# Editing a nanobody against a Bowmanella DUF3718 protein

The target was a DUF3718 domain-containing protein from Bowmanella, possibly a single domain of it: MLALKKLTCALVLCSPLYVSAKPLYVPTDDSIGTRLCVSAAMDIPIRFHRLQQHSGLTLSYIAKELRCNGESIGDFAYEAGNTYVAKRLNRHNPKATYTEIKDIAKQKDADKEKIIHVSGS

The starting binder was a nanobody (VHH): EVQLVESGGGVVQPGGSLRLSCAASGFTISNSYLYWYRQAAGIERELIASITYDGDTYYVDSVKGRFTISRDNSENTMYLQMNSLRAEDTGLYYCAAFDLYSPKSSLYWGQGTLVTVSS

All structures and binding outcomes here were computed predictions, not laboratory measurements. Residues are numbered sequentially along each chain, not by an antibody scheme.

The site on the target combined a strand, Leu24 to Pro27, and its flanking loops with a helical surface bearing Arg35, Val38, Met42 and Arg47, near the loop residue Asp43. Initially, the binder's Ser50 and Tyr58 lay against target Leu24, while its Tyr33 and Tyr53 hydrogen-bonded to target Asp43. Its third binding loop, CDR3, gathered around target Arg35.

1. Tyr58→Arg, in the binder's CDR2, gave a better predicted binder and became the baseline. Arginine kept tyrosine's contact with target Leu24, added packing against Lys22 and hydrogen-bonded to the Pro23 backbone. Elsewhere, binder Tyr35 gained a hydrogen bond to the target's Tyr25 backbone and binder Thr52 met target Met42, although some other packing was lost. These gains apparently outweighed placing a positive charge near target Lys22.

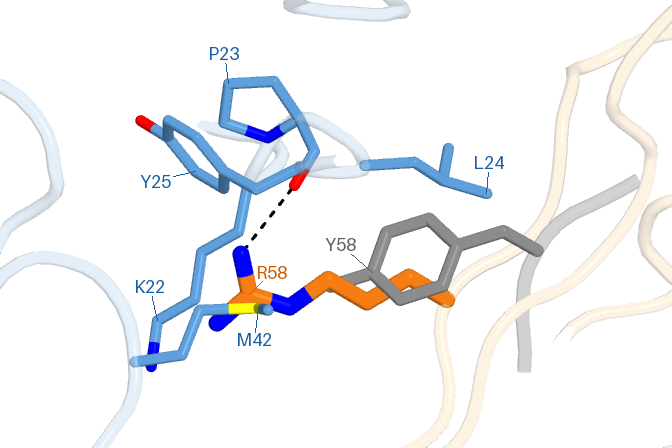
Tyr58→Arg beside target Lys22, Pro23 and Leu24, with the old side chain gray, the new one orange and target residues blue. The close-ups each come from a single predicted structure, whose polar contacts are dashed; the text goes by what most predictions agree on, which may be fewer bonds.

2. Tyr53→Glu/Arg58→Asp, both in CDR2, ranked far worse. The binder could no longer be placed reliably. Its Tyr53 had hydrogen-bonded to target Asp43, which glutamate might repel, and its Arg58 had gripped the target strand. This variant alone could not separate the two effects.

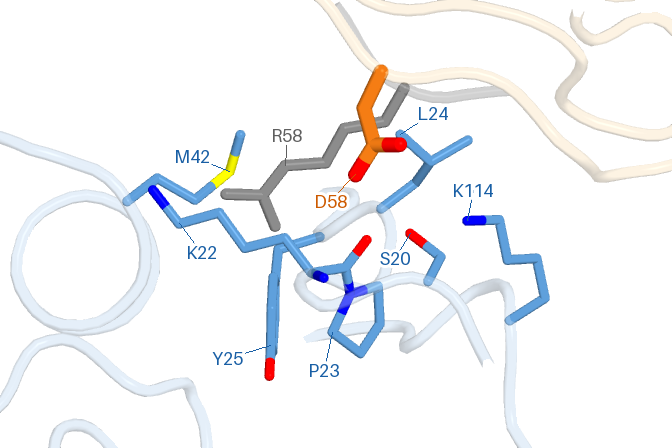
Arg58→Asp, one edit of the pair, with target Lys22, Pro23, Leu24 and Lys114.

3. Arg58→Asp alone was predicted to bind far worse. Again no dependable arrangement emerged, so this edit sufficed for a large loss. An acid near target Lys22 looks attractive, but aspartate is short and cannot donate arginine's hydrogen bond to the target's Pro23 backbone.

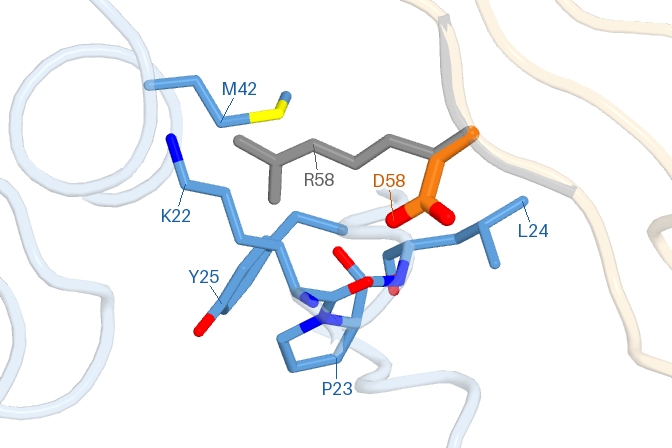
Arg58→Asp laid onto the baseline's pose, with target Lys22, Pro23 and Leu24.

4. Arg58→Lys produced a far poorer predicted binder. Although the charge was preserved, the binding geometry became uncertain. Arginine's contribution therefore probably came from its reach and its flat guanidinium group, which can pack and donate hydrogen bonds at once.

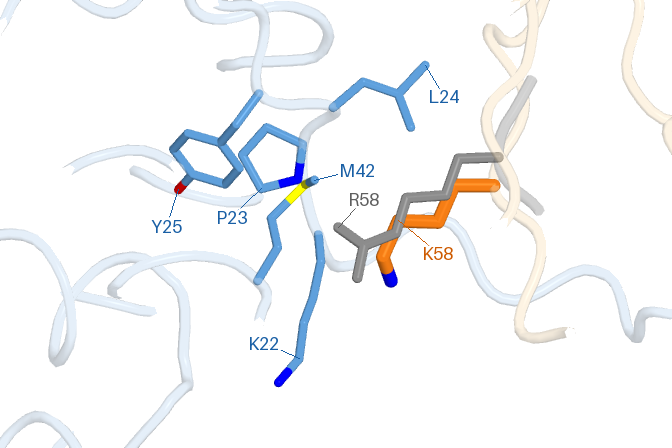
Arg58→Lys near target Lys22, Pro23, Leu24 and Met42.

5. With Tyr33→Lys, in CDR1, the modelled interaction got much weaker. Tyrosine had rested on target Val38 and Met42 while hydrogen-bonding to Asp43. Lysine could in principle pair with that acid, but the complex had no trustworthy structure, suggesting that the ring's hydrophobic packing mattered.

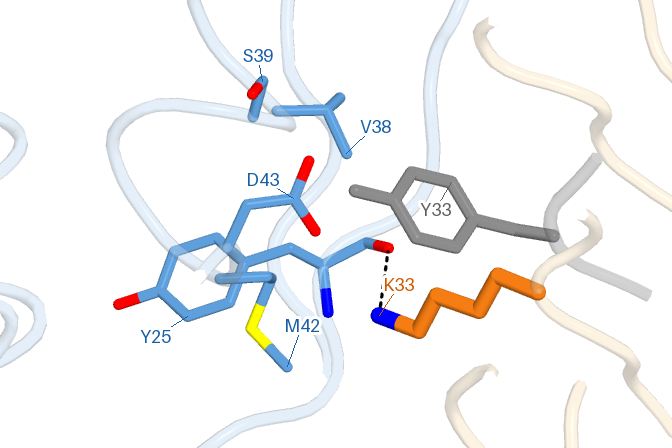
Tyr33→Lys with target Val38, Met42 and Asp43.

6. Ser50→Asn/Phe98→Tyr, in CDR2 and CDR3, ranked better, and both edits were carried forward. Asparagine settled against target Leu24, which serine had only grazed. Tyrosine kept the ring contacts with target Pro27, Asp30 and Arg35, lost Val38 and added a hydrogen bond to the Asp29 backbone. Binder Asp56 also gained a salt bridge with target Lys22. Neither edit could be credited separately.

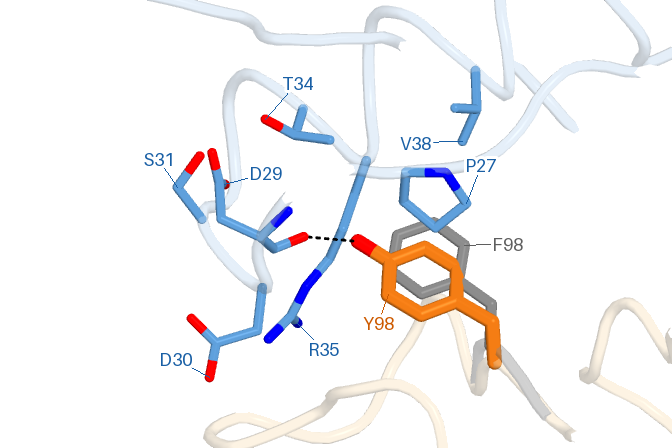
Phe98→Tyr among target Pro27, Asp29, Asp30 and Arg35.

7. Pro103→Ala, in CDR3, left predicted binding essentially unchanged and was not kept. Neither side chain touched the target consistently, and the loop apparently did not need proline's rigidity.

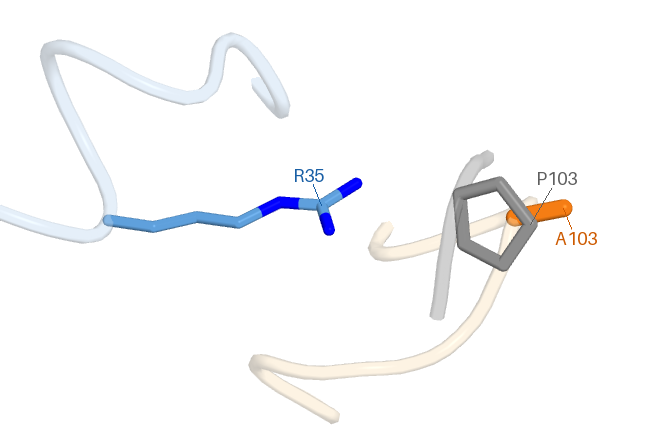
Pro103→Ala, shown with target Arg35.

8. Asp56→Val, in CDR2, was predicted to destabilize the complex greatly. The salt bridge to target Lys22 disappeared, and uncharged valine made no lasting contact in its place. Binder Thr52 also lost target Met42, and binder Tyr98 lost its bond to target Asp29, suggesting that the bridge helped seat the wider interface.

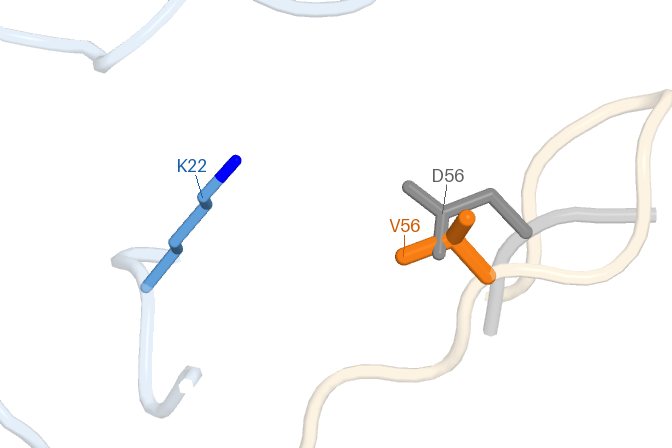
Asp56→Val, shown with target Lys22.

9. Asp54→Gln/Ser102→Glu, in CDR2 and CDR3, ranked far worse. Aspartate had brushed target Ile44 and Arg47, whereas glutamine brushed only Ile44. Serine's backbone had hydrogen-bonded to target Arg35, but glutamate scarcely met that residue despite its opposite charge. Losing that bond, removing an acid near target Arg47, or both could have been responsible.

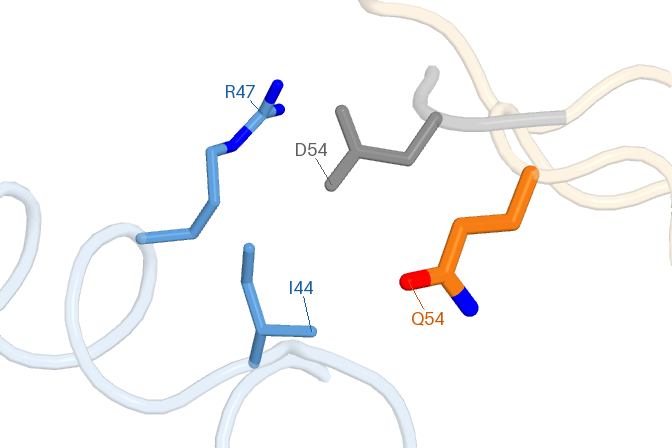
Asp54→Gln near target Ile44 and Arg47.

10. Asp56→Glu was predicted to bind worse. The salt bridge with target Lys22 survived, but packing was lost between binder Tyr33 and target Asp43, and between binder Tyr98 and target Arg35. The penalty was smaller than valine's, suggesting that charge mattered here and that the shorter acid fitted better.

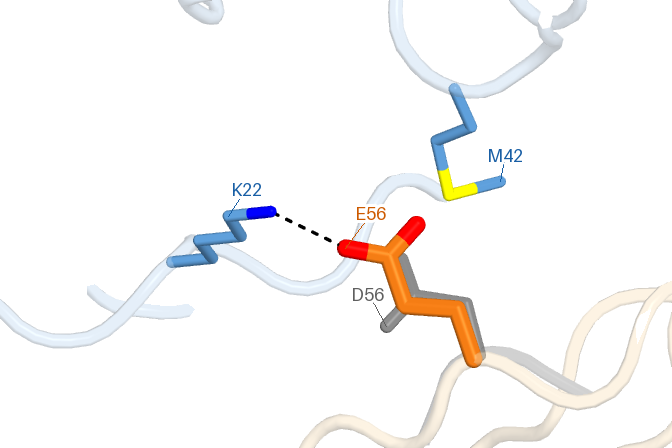
Asp56→Glu with target Lys22 and Met42.

11. Leu100→Arg, in CDR3, made the modelled interaction much weaker. Leucine had nestled against target Arg35 and Leu51. Arginine kept only the Leu51 contact and brought its charge close to target Arg47, a plausible source of repulsion.

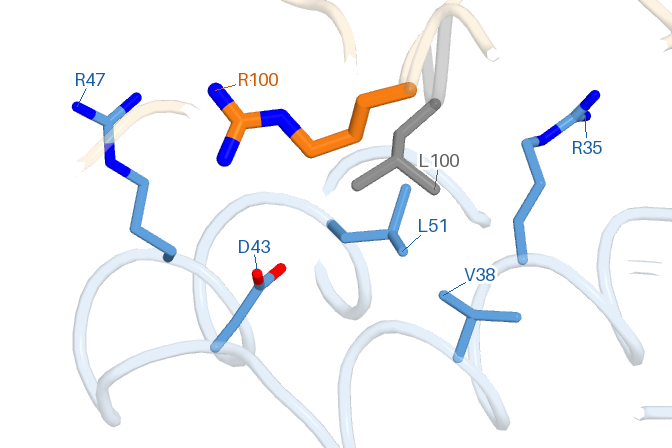
Leu100→Arg among target Arg35, Arg47 and Leu51.

12. Leu100→Lys gave a far poorer predicted binder. Yet lysine touched target Leu51, formed a salt bridge with Asp43 and made hydrogen bonds to Arg35 and the Arg47 backbone. Packing on target Arg35 was lost, as was binder Tyr33's packing on target Asp43. The contacts did not readily explain so large a drop, though stripping water from a charged group may have been costly.

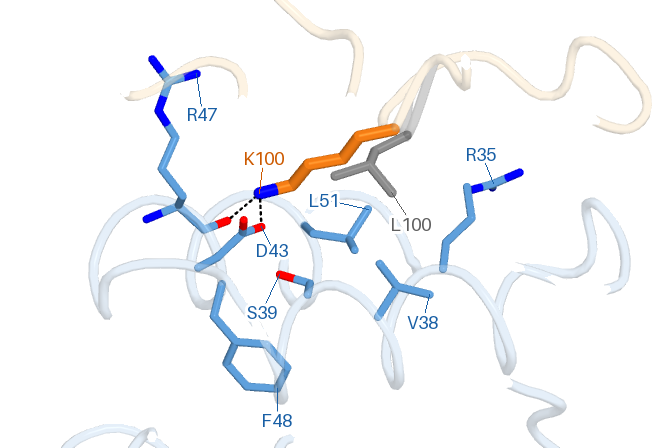
Leu100→Lys with target Arg35, Asp43, Arg47 and Leu51.

13. Tyr35→Leu, in the binder's CDR1, ranked far worse. Tyrosine had hydrogen-bonded to the target's Tyr25 backbone, which leucine's side chain cannot do. The prediction settled on no reliable placement, so the new contacts were unknown.

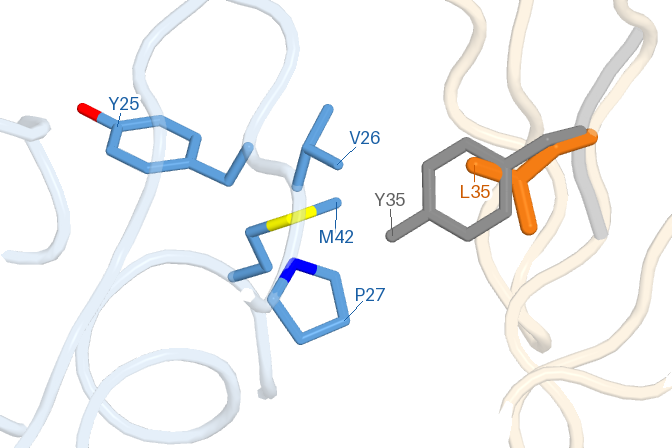
Tyr35→Leu beside target Tyr25, Val26 and Pro27.

14. Leu100→Tyr was predicted to destabilize the complex severely. Tyrosine hydrogen-bonded to target Ser39 and Asp43 and kept Leu51, but no longer lay against Arg35. Like arginine and lysine, it was longer and more polar than leucine and lost that packing, suggesting a preference for a compact hydrophobic side chain.

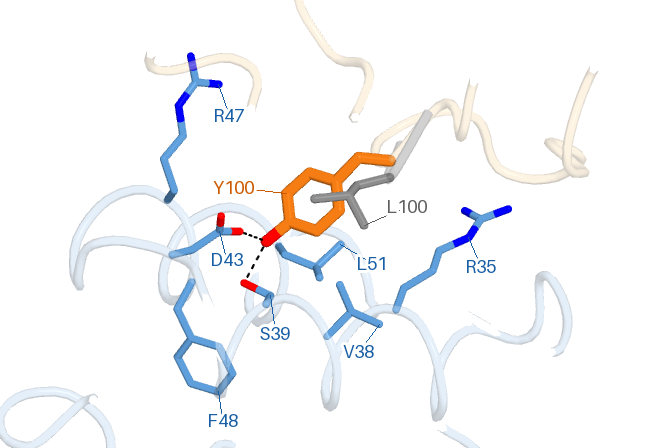
Leu100→Tyr among target Arg35, Ser39, Asp43 and Leu51.

15. Arg58→Glu/Tyr98→Phe was predicted to bind far worse. The edits removed groups that had hydrogen-bonded to the target backbone at Pro23 and Asp29, and the binder's position became uncertain. Earlier replacements cast suspicion on the loss of binder Arg58, but this pair did not isolate it.

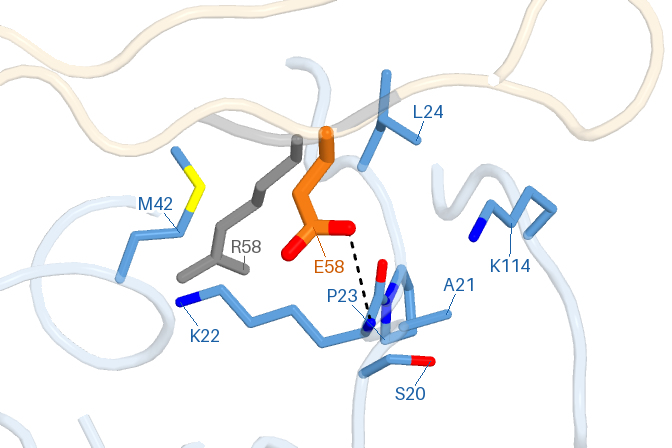
Arg58→Glu with target Lys22, Pro23, Leu24 and Met42.

16. With Tyr35→Val, the modelled interaction became far weaker. As with leucine, no credible docking emerged. Hydrophobicity alone seemed insufficient here, perhaps because bonding to the target's Tyr25 backbone required tyrosine's length and hydroxyl.

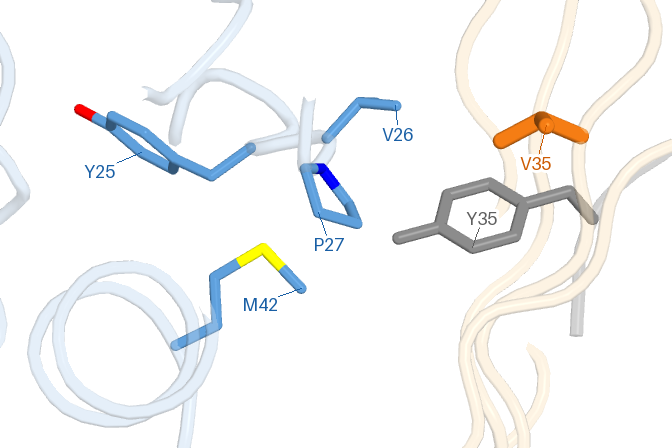
Tyr35→Val near target Tyr25, Pro27 and Met42.

17. Tyr53→Gln, in CDR2, ranked far better and became the baseline. Glutamine gave up packing on target Asp43 but kept the hydrogen bond, and it now hydrogen-bonded to target Arg47 as well as resting against it. An amide both donates and accepts hydrogen bonds, which probably suited this neighboring acid and base. Binder Tyr33 also gained a bond to the target's Ser39 backbone.

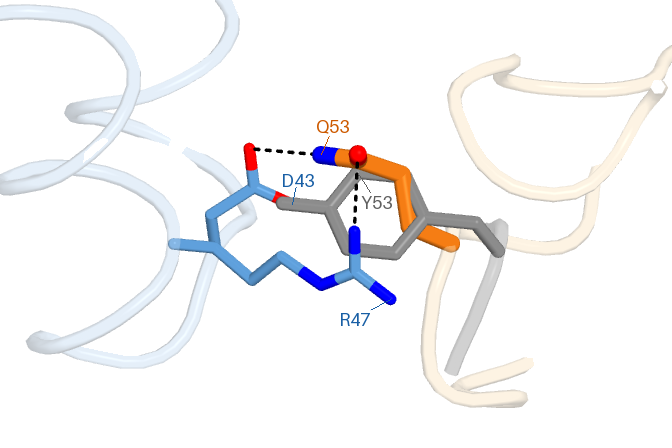
Tyr53→Gln with target Asp43 and Arg47.

18. Thr52→Arg/Asp99→Arg, in CDR2 and CDR3, yielded a much poorer predicted binder. Binder Arg52 kept the contact with target Met42 and bonded to the target's Pro23 backbone, while either residue at position 99 only skimmed target Arg35. Binder Arg58 gained a bond to the target's Lys22 backbone. However, both hydrogen bonds gained in variant 17 vanished, as did binder Asp54's packing on target Arg47. Added bulk or positive charge may have shifted the loops, though neither edit was tested alone.

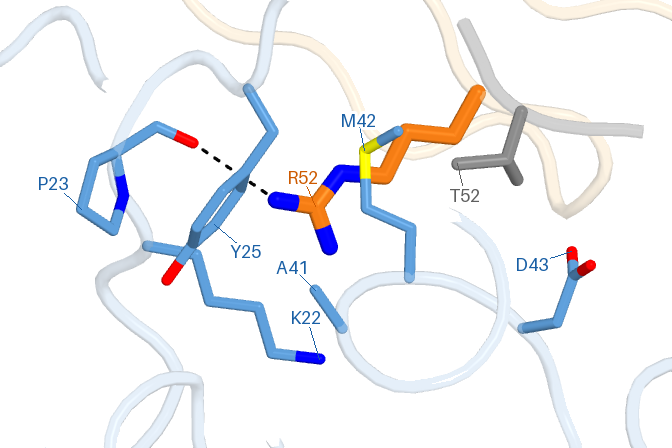
Thr52→Arg near target Pro23, Met42 and Asp43.

The best design was variant 17, carrying Ser50→Asn/Tyr53→Gln/Tyr58→Arg/Phe98→Tyr. It ranked far better than the start and had a confidently predicted interface.

Its sequence was: EVQLVESGGGVVQPGGSLRLSCAASGFTISNSYLYWYRQAAGIERELIANITQDGDTRYVDSVKGRFTISRDNSENTMYLQMNSLRAEDTGLYYCAAYDLYSPKSSLYWGQGTLVTVSS

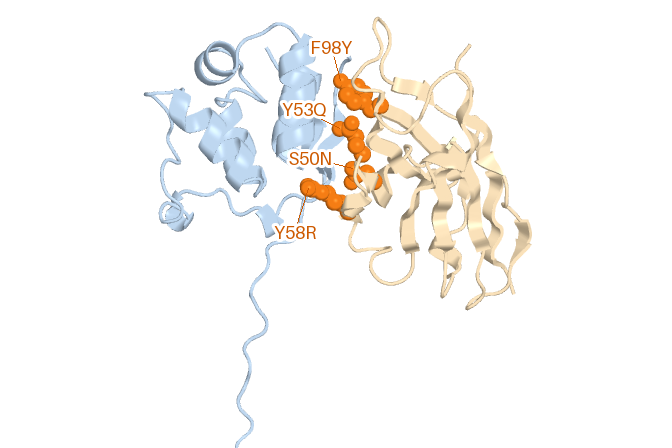
The whole final complex, with the target pale blue, the binder pale orange and side chains that differ from the start as orange spheres.

Along the target strand and its flanking loops, the predictions favored side chains able to hydrogen-bond to backbone: binder Arg58, Tyr35 and Tyr98 reached target Pro23, Tyr25 and Asp29, respectively. Binder Tyr98's benefit was seen only together with Asn50, which lay against target Leu24. A short acid at binder position 56 was preferred opposite target Lys22.

On the helical surface, the predictions favored binder Tyr33's ring over target Val38 and Met42, binder Gln53's neutral amide between target Asp43 and Arg47, and compact, hydrophobic binder Leu100 against target Arg35 and Leu51, with the CDR3 backbone also holding that arginine. They disfavored acids or lysine at binder position 58, lysine at 33, aliphatic residues at 35, loss of the acid at 56, and long polar side chains at 100. Complementary charge or extra hydrogen bonds alone did not ensure better predicted binding; the side chain's shape apparently had to fit as well.